# Editing a nanobody against a Streptomyces carrier domain

The starting design is a nanobody modelled against a carrier domain-containing protein from Streptomyces.

Target: MNSRDDITAVVHDTLNEILKDAEFDPVSFTGAERITDIGFTSLLLARLIIQLEAALGADPFEERYVVSDIRTVDELIDAYRQTLQASAVG

Starting nanobody: QVQLVESGGGLVQAGGSLRLSCAVSGRTSSIFAVGWFRQAPGKEREFVATILWSFGGTLYADSVKGRFTISRDTAKNMVFLQMNSLKIEDTALYYCAVITPDDIIKLRREEYYDYWGQGTQVTVSS

Predicted complex (target, then binder):
Amino acid sequence: MNSRDDITAVVHDTLNEILKDAEFDPVSFTGAERITDIGFTSLLLARLIIQLEAALGADPFEERYVVSDIRTVDELIDAYRQTLQASAVG
Amino acid sequence: QVQLVESGGGLVQAGGSLRLSCAVSGRTSSIFAVGWFRQAPGKEREFVATILWSFGGTLYADSVKGRFTISRDTAKNMVFLQMNSLKIEDTALYYCAVITPDDIIKLRREEYYDYWGQGTQVTVSS
């Protein structure tokens, strides 16, 4: 997991995997989309976070971030990116 | 408190087209999605299509996929259902309905929709 583009691809693919299970067509995300406007609340948000942790090997919501402060797709990507960068330095 | 008024129903020949409109008023800031449902005589009401209000993502019943298109105009608080290649089986009373903030997994199930219009009749003849 080396770049913001790699993290972006994982986040977009995970979102589209969950959307596909809900029978939506795949989406070309810009990053400005609000997670709640996509309908990722409660159970789906928890599923998204679990899948991203498995795919990326990081948990930004353990200490660094509060989930309610993350509003957009880009903010989610940046939370994982910064968490992975902090781990790599240490 | 959301109010919904459907319009655009009528009589059309099989293979023809109709465009339904749903005017949404009241507390529109609470809208998560606007959907269309239909009920044929003697049948249960069934899901047709829904659109996420802010996001614009769309979901269709398999029976209408490729023939119907849902769209919205958030500036005018309008939702539309363009119905093409109409079949006799599409004859029904068509309702629009609003669901307030929720997960996308609930969009096909009428019991989660909080506000409903009175319906507009679509009749497809041979």

Residues are numbered sequentially along each chain, not by an antibody scheme. All structures and effects here are a structural model's predictions, plausible but never measured.

The nanobody sits mainly on CDR2 and CDR3. Its Leu52, Leu59, Ile104 and Leu107 gather around target Phe24, while Phe55 lies against target Val27 and Ile38. Asp103 hydrogen-bonds to target Thr41, and Arg108 forms a salt bridge with target Glu23.

Every edit is in the nanobody. Each mutant is built from and compared with the reference, the best design so far.

## p.Phe32Lys and p.Ile105Gly

Phe32 in CDR1 rests on target Gly39, and Ile105 in CDR3 on target Leu44. What do lysine and glycine do here?

Result: The mutant is predicted to bind far worse, and the model cannot place it reliably. Losing two hydrophobic side chains may be responsible, but their effects cannot be separated.

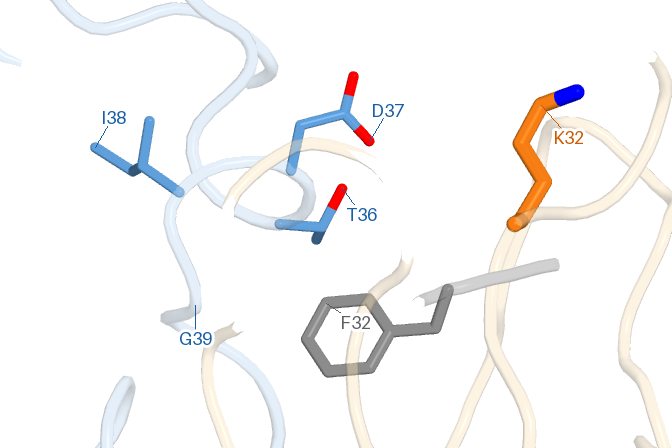
p.Phe32Lys near target Ile38 and Gly39, with the old side chain gray, the new one orange and target residues blue. Here and below, any dashes link polar atoms that lie close in one sampled model; the text counts only contacts that most of the models share.

## p.Phe32Thr and p.Thr58Phe

Phe32 meets target Gly39, while Thr58 in CDR2 grazes target Phe24. What if their side chains trade places?

Result: The swap ranks much lower, with no dependable pose to explain why.

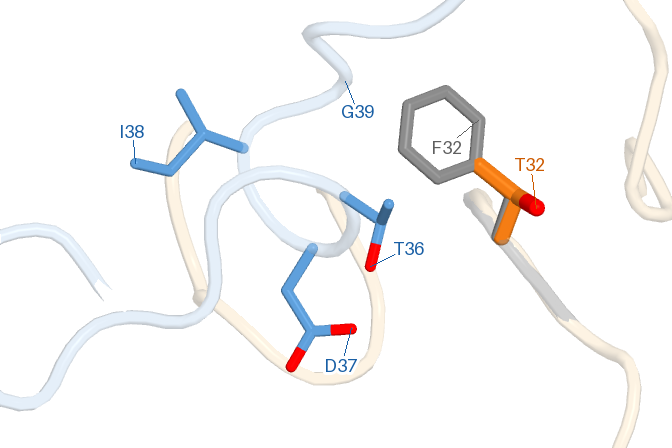
p.Phe32Thr, laid onto the earlier design's pose, near target Ile38 and Gly39.

## p.Ile105Glu and p.Leu107Val

In CDR3, Ile105 touches target Leu44 and Leu107 touches target Phe24. How do glutamate and valine fare?

Result: The pair is predicted to boost binding greatly and becomes the reference. Both contacts persist. Thr58 gains backbone and side-chain hydrogen bonds to target Asp25, and Phe55 reaches target Leu19, although Asp103 loses its hydrogen bonds to target Thr41. The nanobody may settle differently, favoring CDR2, but neither edit alone can be credited.

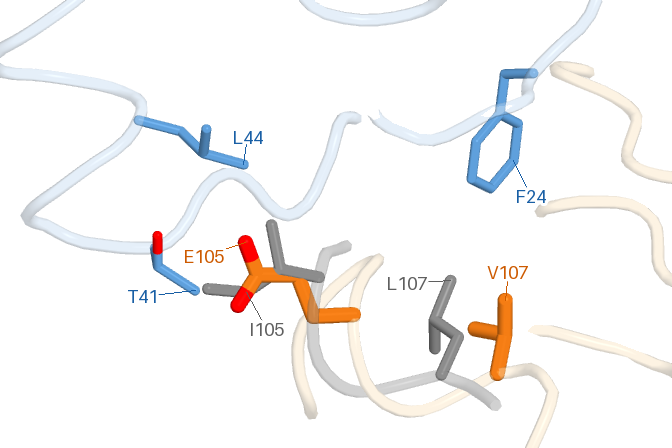
p.Ile105Glu and p.Leu107Val with target Phe24, Thr41 and Leu44.

## p.Thr58Arg and p.Val107Ile

Thr58 now hydrogen-bonds to target Asp25, and Val107 sits against target Phe24. What follows when both grow?

Result: This mutant is predicted to bind worse. Arg58 keeps only the backbone bond, Ile107 still meets Phe24, and Glu105 shifts from target Leu44 to Thr41. Threonine's short hydroxyl side chain may suit Asp25 better than a long, positive one, though Ile107 could also contribute.

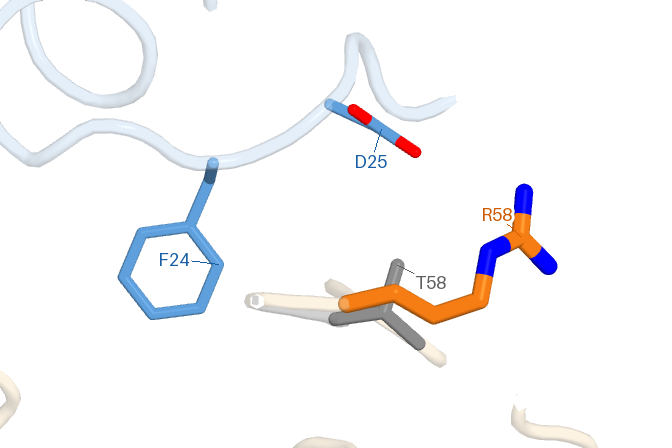
p.Thr58Arg beside target Phe24 and Asp25.

## p.Ile104Trp

Ile104 in CDR3 nestles among target Phe24, Gly39, Phe40 and Leu44, bonding backbone to backbone with Gly39. What does tryptophan do there?

Result: It is predicted to impair binding severely, and no convincing pose emerges. The double ring is probably too bulky for this hydrophobic site.

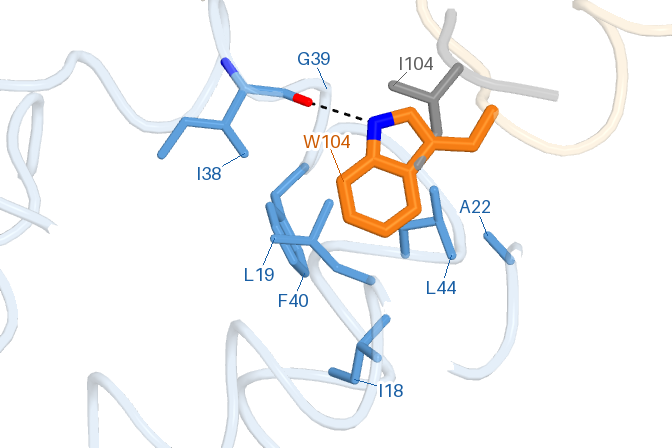
p.Ile104Trp among target residues including Gly39, Phe40 and Leu44.

## p.Leu52Gln

Leu52 in CDR2 lies against target Phe24. How does glutamine compare?

Result: The mutant ranks far lower and its placement is uncertain. A polar amide likely makes a poor substitute for leucine against an aromatic ring.

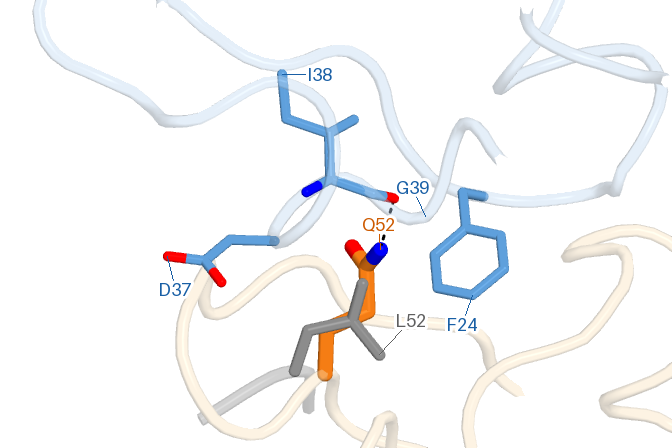
p.Leu52Gln near target Phe24 and Ile38.

## p.Thr58Tyr and p.Asp103Ser

Thr58 bonds to target Asp25, and Asp103 in CDR3 contacts target Thr41. What happens with tyrosine and serine?

Result: Together they are predicted to diminish binding sharply, leaving no reliable pose. As with phenylalanine earlier, a ring may fit badly at position 58, but neither was tried alone.

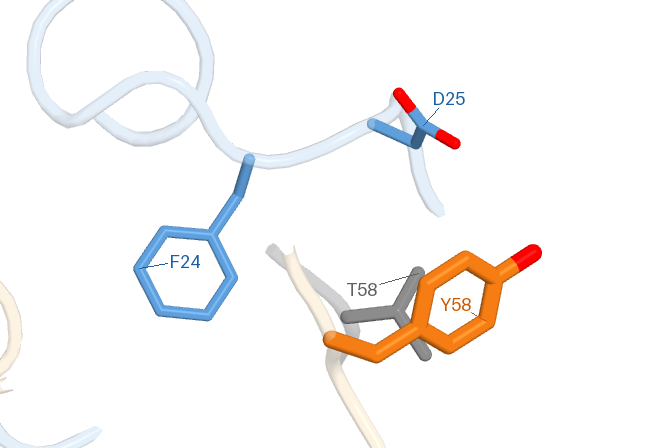
p.Thr58Tyr beside target Phe24 and Asp25.

## p.Phe55His and p.Leu59Tyr

In CDR2, Phe55 spans target Leu19, Val27, Phe29, Glu33, Asp37 and Ile38, while Leu59 meets target Glu23 and Phe24. What do two polar rings change?

Result: The mutant is predicted to bind much worse, without a trustworthy pose. Histidine may be too polar for this largely hydrophobic patch, though tyrosine may share the cost.

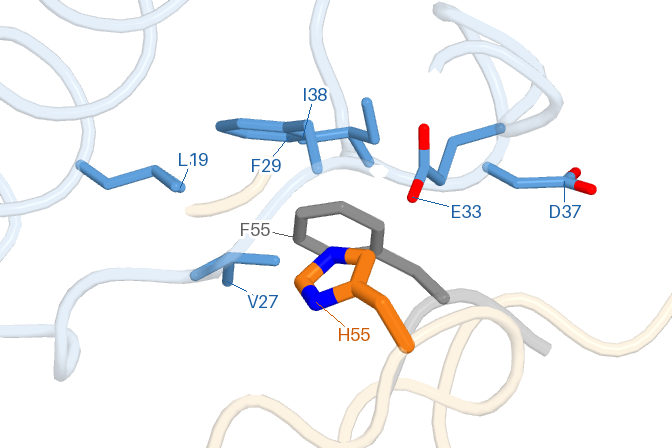
p.Phe55His among target residues including Leu19, Val27 and Ile38.

## p.Gly57Ser

Gly57 in CDR2 only brushes target Phe24. What does a small side chain do?

Result: Serine ranks lower. It contacts Phe24, but Phe55 loses target Leu19 and Asp37, and Thr58 loses its backbone bond to target Asp25. Glycine probably allows a loop shape that a side chain disturbs.

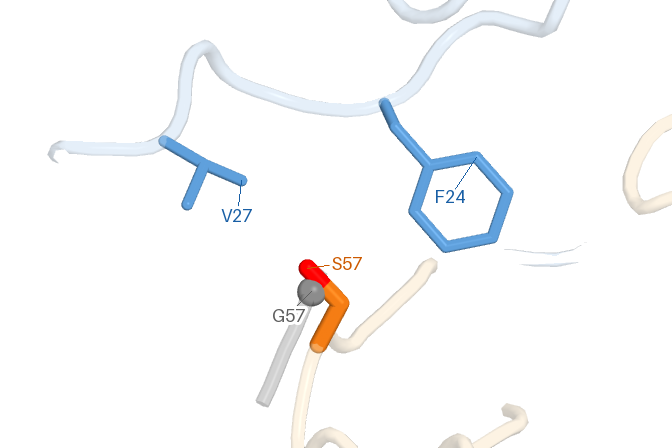
p.Gly57Ser near target Phe24 and Val27.

## p.Phe32Thr and p.Glu105Phe

Phe32 covers target Ile38 and Gly39, and Glu105 touches target Leu44. How do threonine and phenylalanine perform?

Result: They are predicted to impair binding. Phe105 adds target Asp21 and Ala22, but Thr32 hardly reaches its partners. CDR2 contacts also shift, with Ser54 bonding to the backbone of target Arg34 and Phe55 trading target Val27 and Asp37 for Leu15. The lost ring or this rearrangement may outweigh the gains.

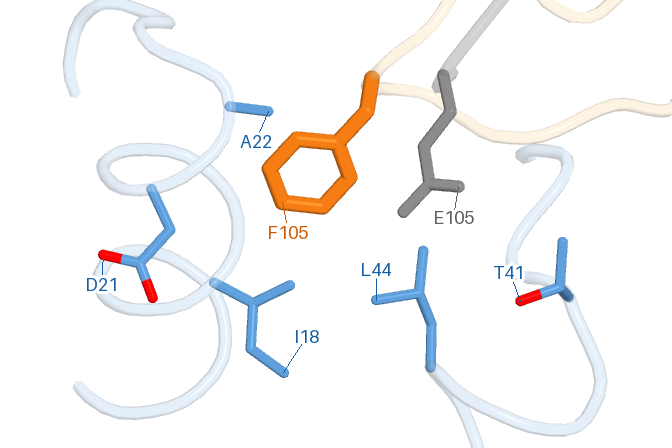
p.Glu105Phe near target Asp21, Ala22 and Leu44.

## p.Gly57Phe and p.Leu59Val

Gly57 skims target Phe24, and Leu59 contacts target Glu23 and Phe24. What if the first grows and the second shrinks?

Result: The mutant ranks far lower. Val59 keeps both contacts, and Asp103 regains its bonds to target Thr41. Phe57 reaches target Phe24, Val27, Phe29 and Ile38, while Phe55 loses Leu19, Val27 and Phe29, suggesting that the two rings compete for one patch.

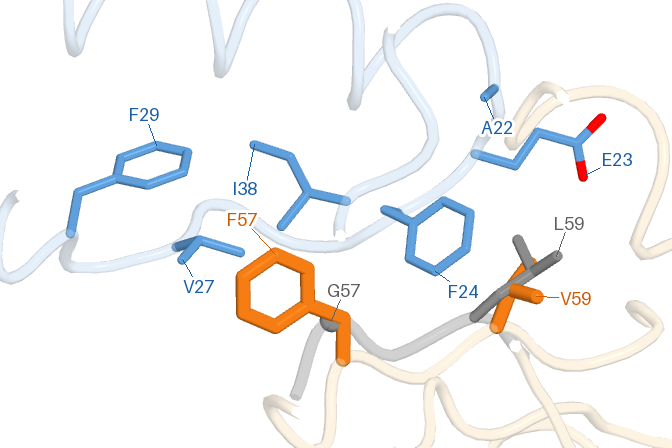
p.Leu59Val and p.Gly57Phe with target Glu23, Phe24, Val27 and Phe29.

## p.Phe55Ile

Phe55 occupies the patch around target Val27 and Ile38. How does isoleucine compare?

Result: This edit is predicted to improve binding and is carried forward. Ile55 keeps target Val27, Glu33, Asp37 and Ile38 but gives up Leu19 and Phe29, and Glu105 leaves target Leu44. The contacts alone do not explain the gain, though a compact hydrophobic side chain may fit with less strain.

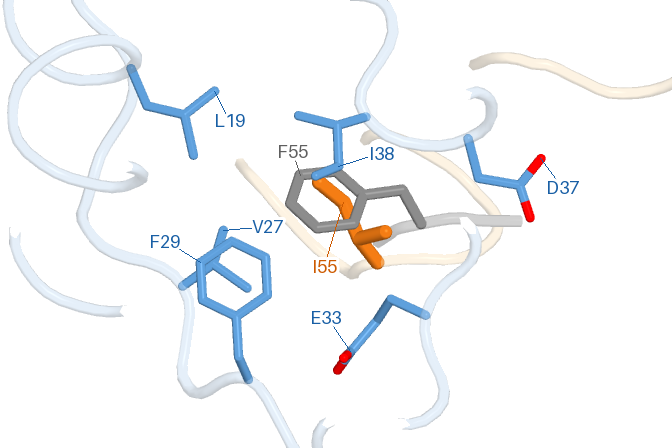
p.Phe55Ile among target residues including Val27, Glu33, Asp37 and Ile38.

## p.Phe32Tyr and p.Gly57Arg

Phe32 lies on target Ile38 and Gly39, and Gly57 lightly touches target Phe24 and Val27. What do tyrosine and arginine bring?

Result: The mutant is predicted to bind far worse and cannot be placed with confidence. Arginine is the likelier cause, given the earlier losses when Gly57 was replaced.

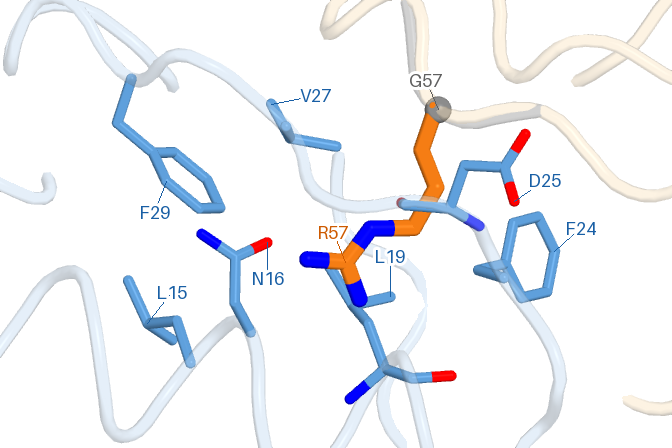
p.Gly57Arg, laid onto the earlier design's pose, near target Phe24, Asp25 and Val27.

## p.Asp102Gln

Asp102 in CDR3 makes only glancing contact with target Gly39. What is the effect of a neutral amide?

Result: It is predicted to diminish binding. Gln102 is equally peripheral, so the contacts offer no explanation.

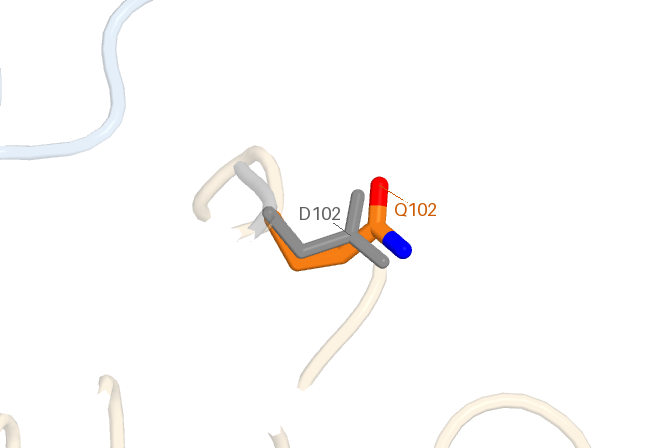
p.Asp102Gln, with no target residue close enough to be drawn.

## p.Leu59Tyr

Leu59 rests against target Glu23 and Phe24. How does tyrosine fare on its own?

Result: The mutant ranks lower, although Tyr59 keeps both contacts. Its bulk may be awkward here. The milder loss hints that His55 added to the earlier pair's drop, though the reference has since changed.

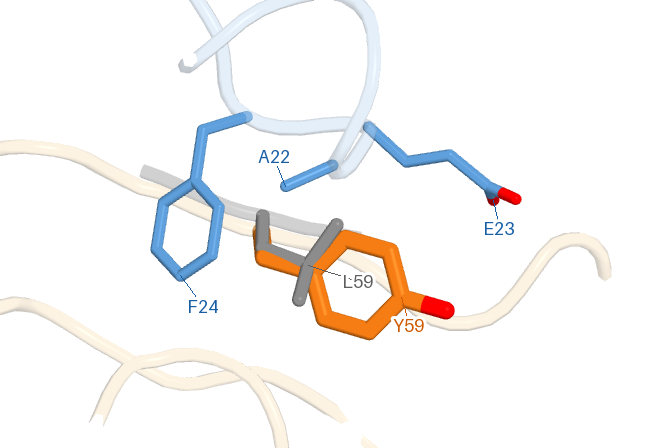
p.Leu59Tyr beside target Ala22, Glu23 and Phe24.

## p.Ser54His and p.Leu59Gly

Ser54 in CDR2 hydrogen-bonds to target Asp37, and Leu59 meets target Glu23 and Phe24. What do histidine and glycine change?

Result: This mutant is predicted to bind better and becomes the reference. His54 touches Asp37 without the hydrogen bond, and Gly59 retains only faint contact. Thr50 now meets target Phe24, Arg108 presses against target Glu23, and target Leu44 contacts Glu105 instead of Ile104. Removing leucine may let its neighbors approach, but histidine could also be responsible.

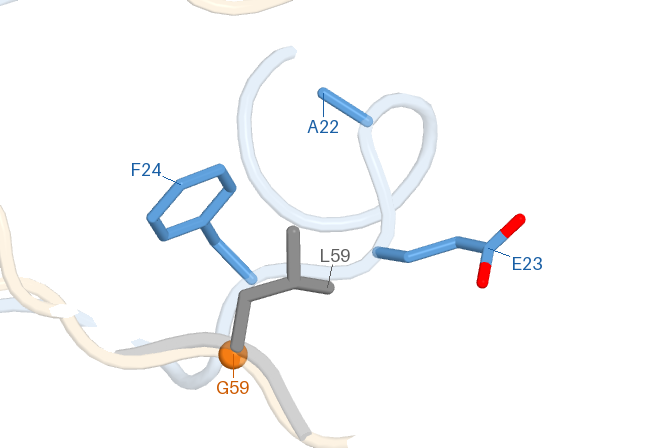
p.Leu59Gly beside target Ala22, Glu23 and Phe24.

## p.Phe32Tyr and p.Pro101Gly

Phe32 covers target Ile38 and Gly39, while Pro101 in CDR3 has no lasting target contact. What do tyrosine and glycine do?

Result: The rank is essentially unchanged, so the reference stays. Tyr32 keeps both contacts and adds a hydrogen bond to the Ile38 backbone, while Gly101 stays clear of the target. Tyrosine seems tolerated, which further implicates Arg57 in the earlier pairing.

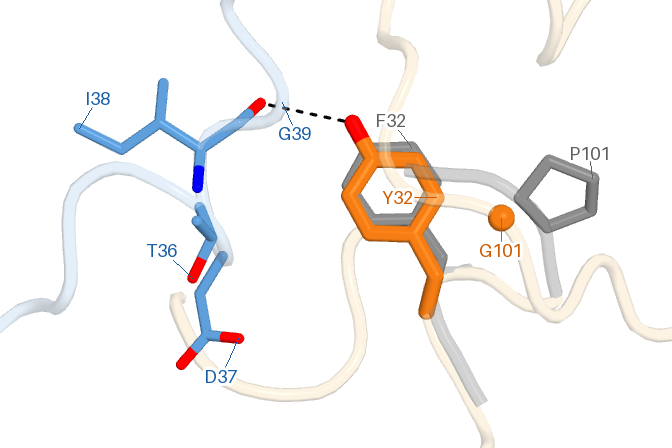
p.Phe32Tyr and p.Pro101Gly, with target Thr36, Asp37, Ile38 and Gly39.

## p.Thr50Ile and p.Asp102Ser

Thr50 in CDR2 contacts target Phe24, and Asp102 grazes target Thr36 and Gly39. How do isoleucine and serine compare?

Result: Predicted binding stays about level, and neither edit is kept. Ile50 still meets Phe24, Ser102 remains marginal, and Ile104 regains target Leu44. Both edits may be tolerated, or their effects may cancel.

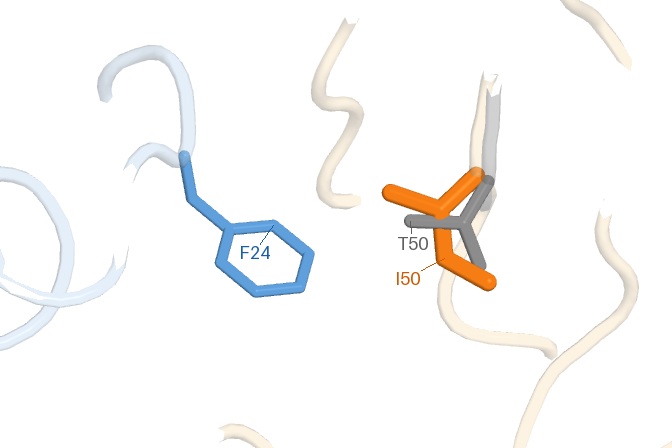
p.Thr50Ile beside target Phe24.

## The final design

The best design carries p.Ser54His, p.Phe55Ile, p.Leu59Gly, p.Ile105Glu and p.Leu107Val. It is predicted to bind far better than the start, with a confidently modelled interface.

Final nanobody: QVQLVESGGGLVQAGGSLRLSCAVSGRTSSIFAVGWFRQAPGKEREFVATILWHIGGTGYADSVKGRFTISRDTAKNMVFLQMNSLKIEDTALYYCAVITPDDIEKVRREEYYDYWGQGTQVTVSS

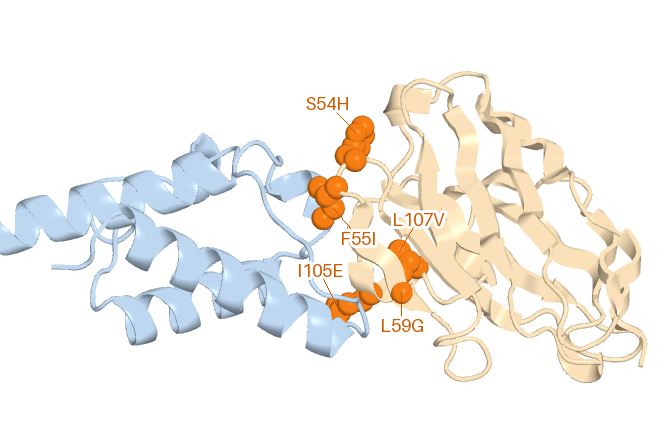
The final complex, with the target pale blue, the nanobody pale orange and side chains that differ from the start as orange spheres.

## What this target wants from a binder

The predictions favor modestly sized, mostly nonpolar side chains around target Phe24, supplied by Thr50, Leu52, Ile104 and Val107. They also favor compact, hydrophobic Ile55 against target Ile38, and an aromatic ring at nanobody position 32 over target Ile38 and Gly39.

Polar anchors come from Thr58 bonding to target Asp25, the Ile104 backbone pairing with target Gly39, and positive Arg108 meeting target Glu23. His54, Gly59 and Glu105 belong to the favored design, but each arrived with a partner edit.

The predictions argue against tryptophan at nanobody position 104, glutamine at 52 or 102, tyrosine at 59 and replacing Gly57. Large side chains at 58 also look unfavorable, though they were tried only in pairs. Throughout, a good fit appears to matter more than extra contacts.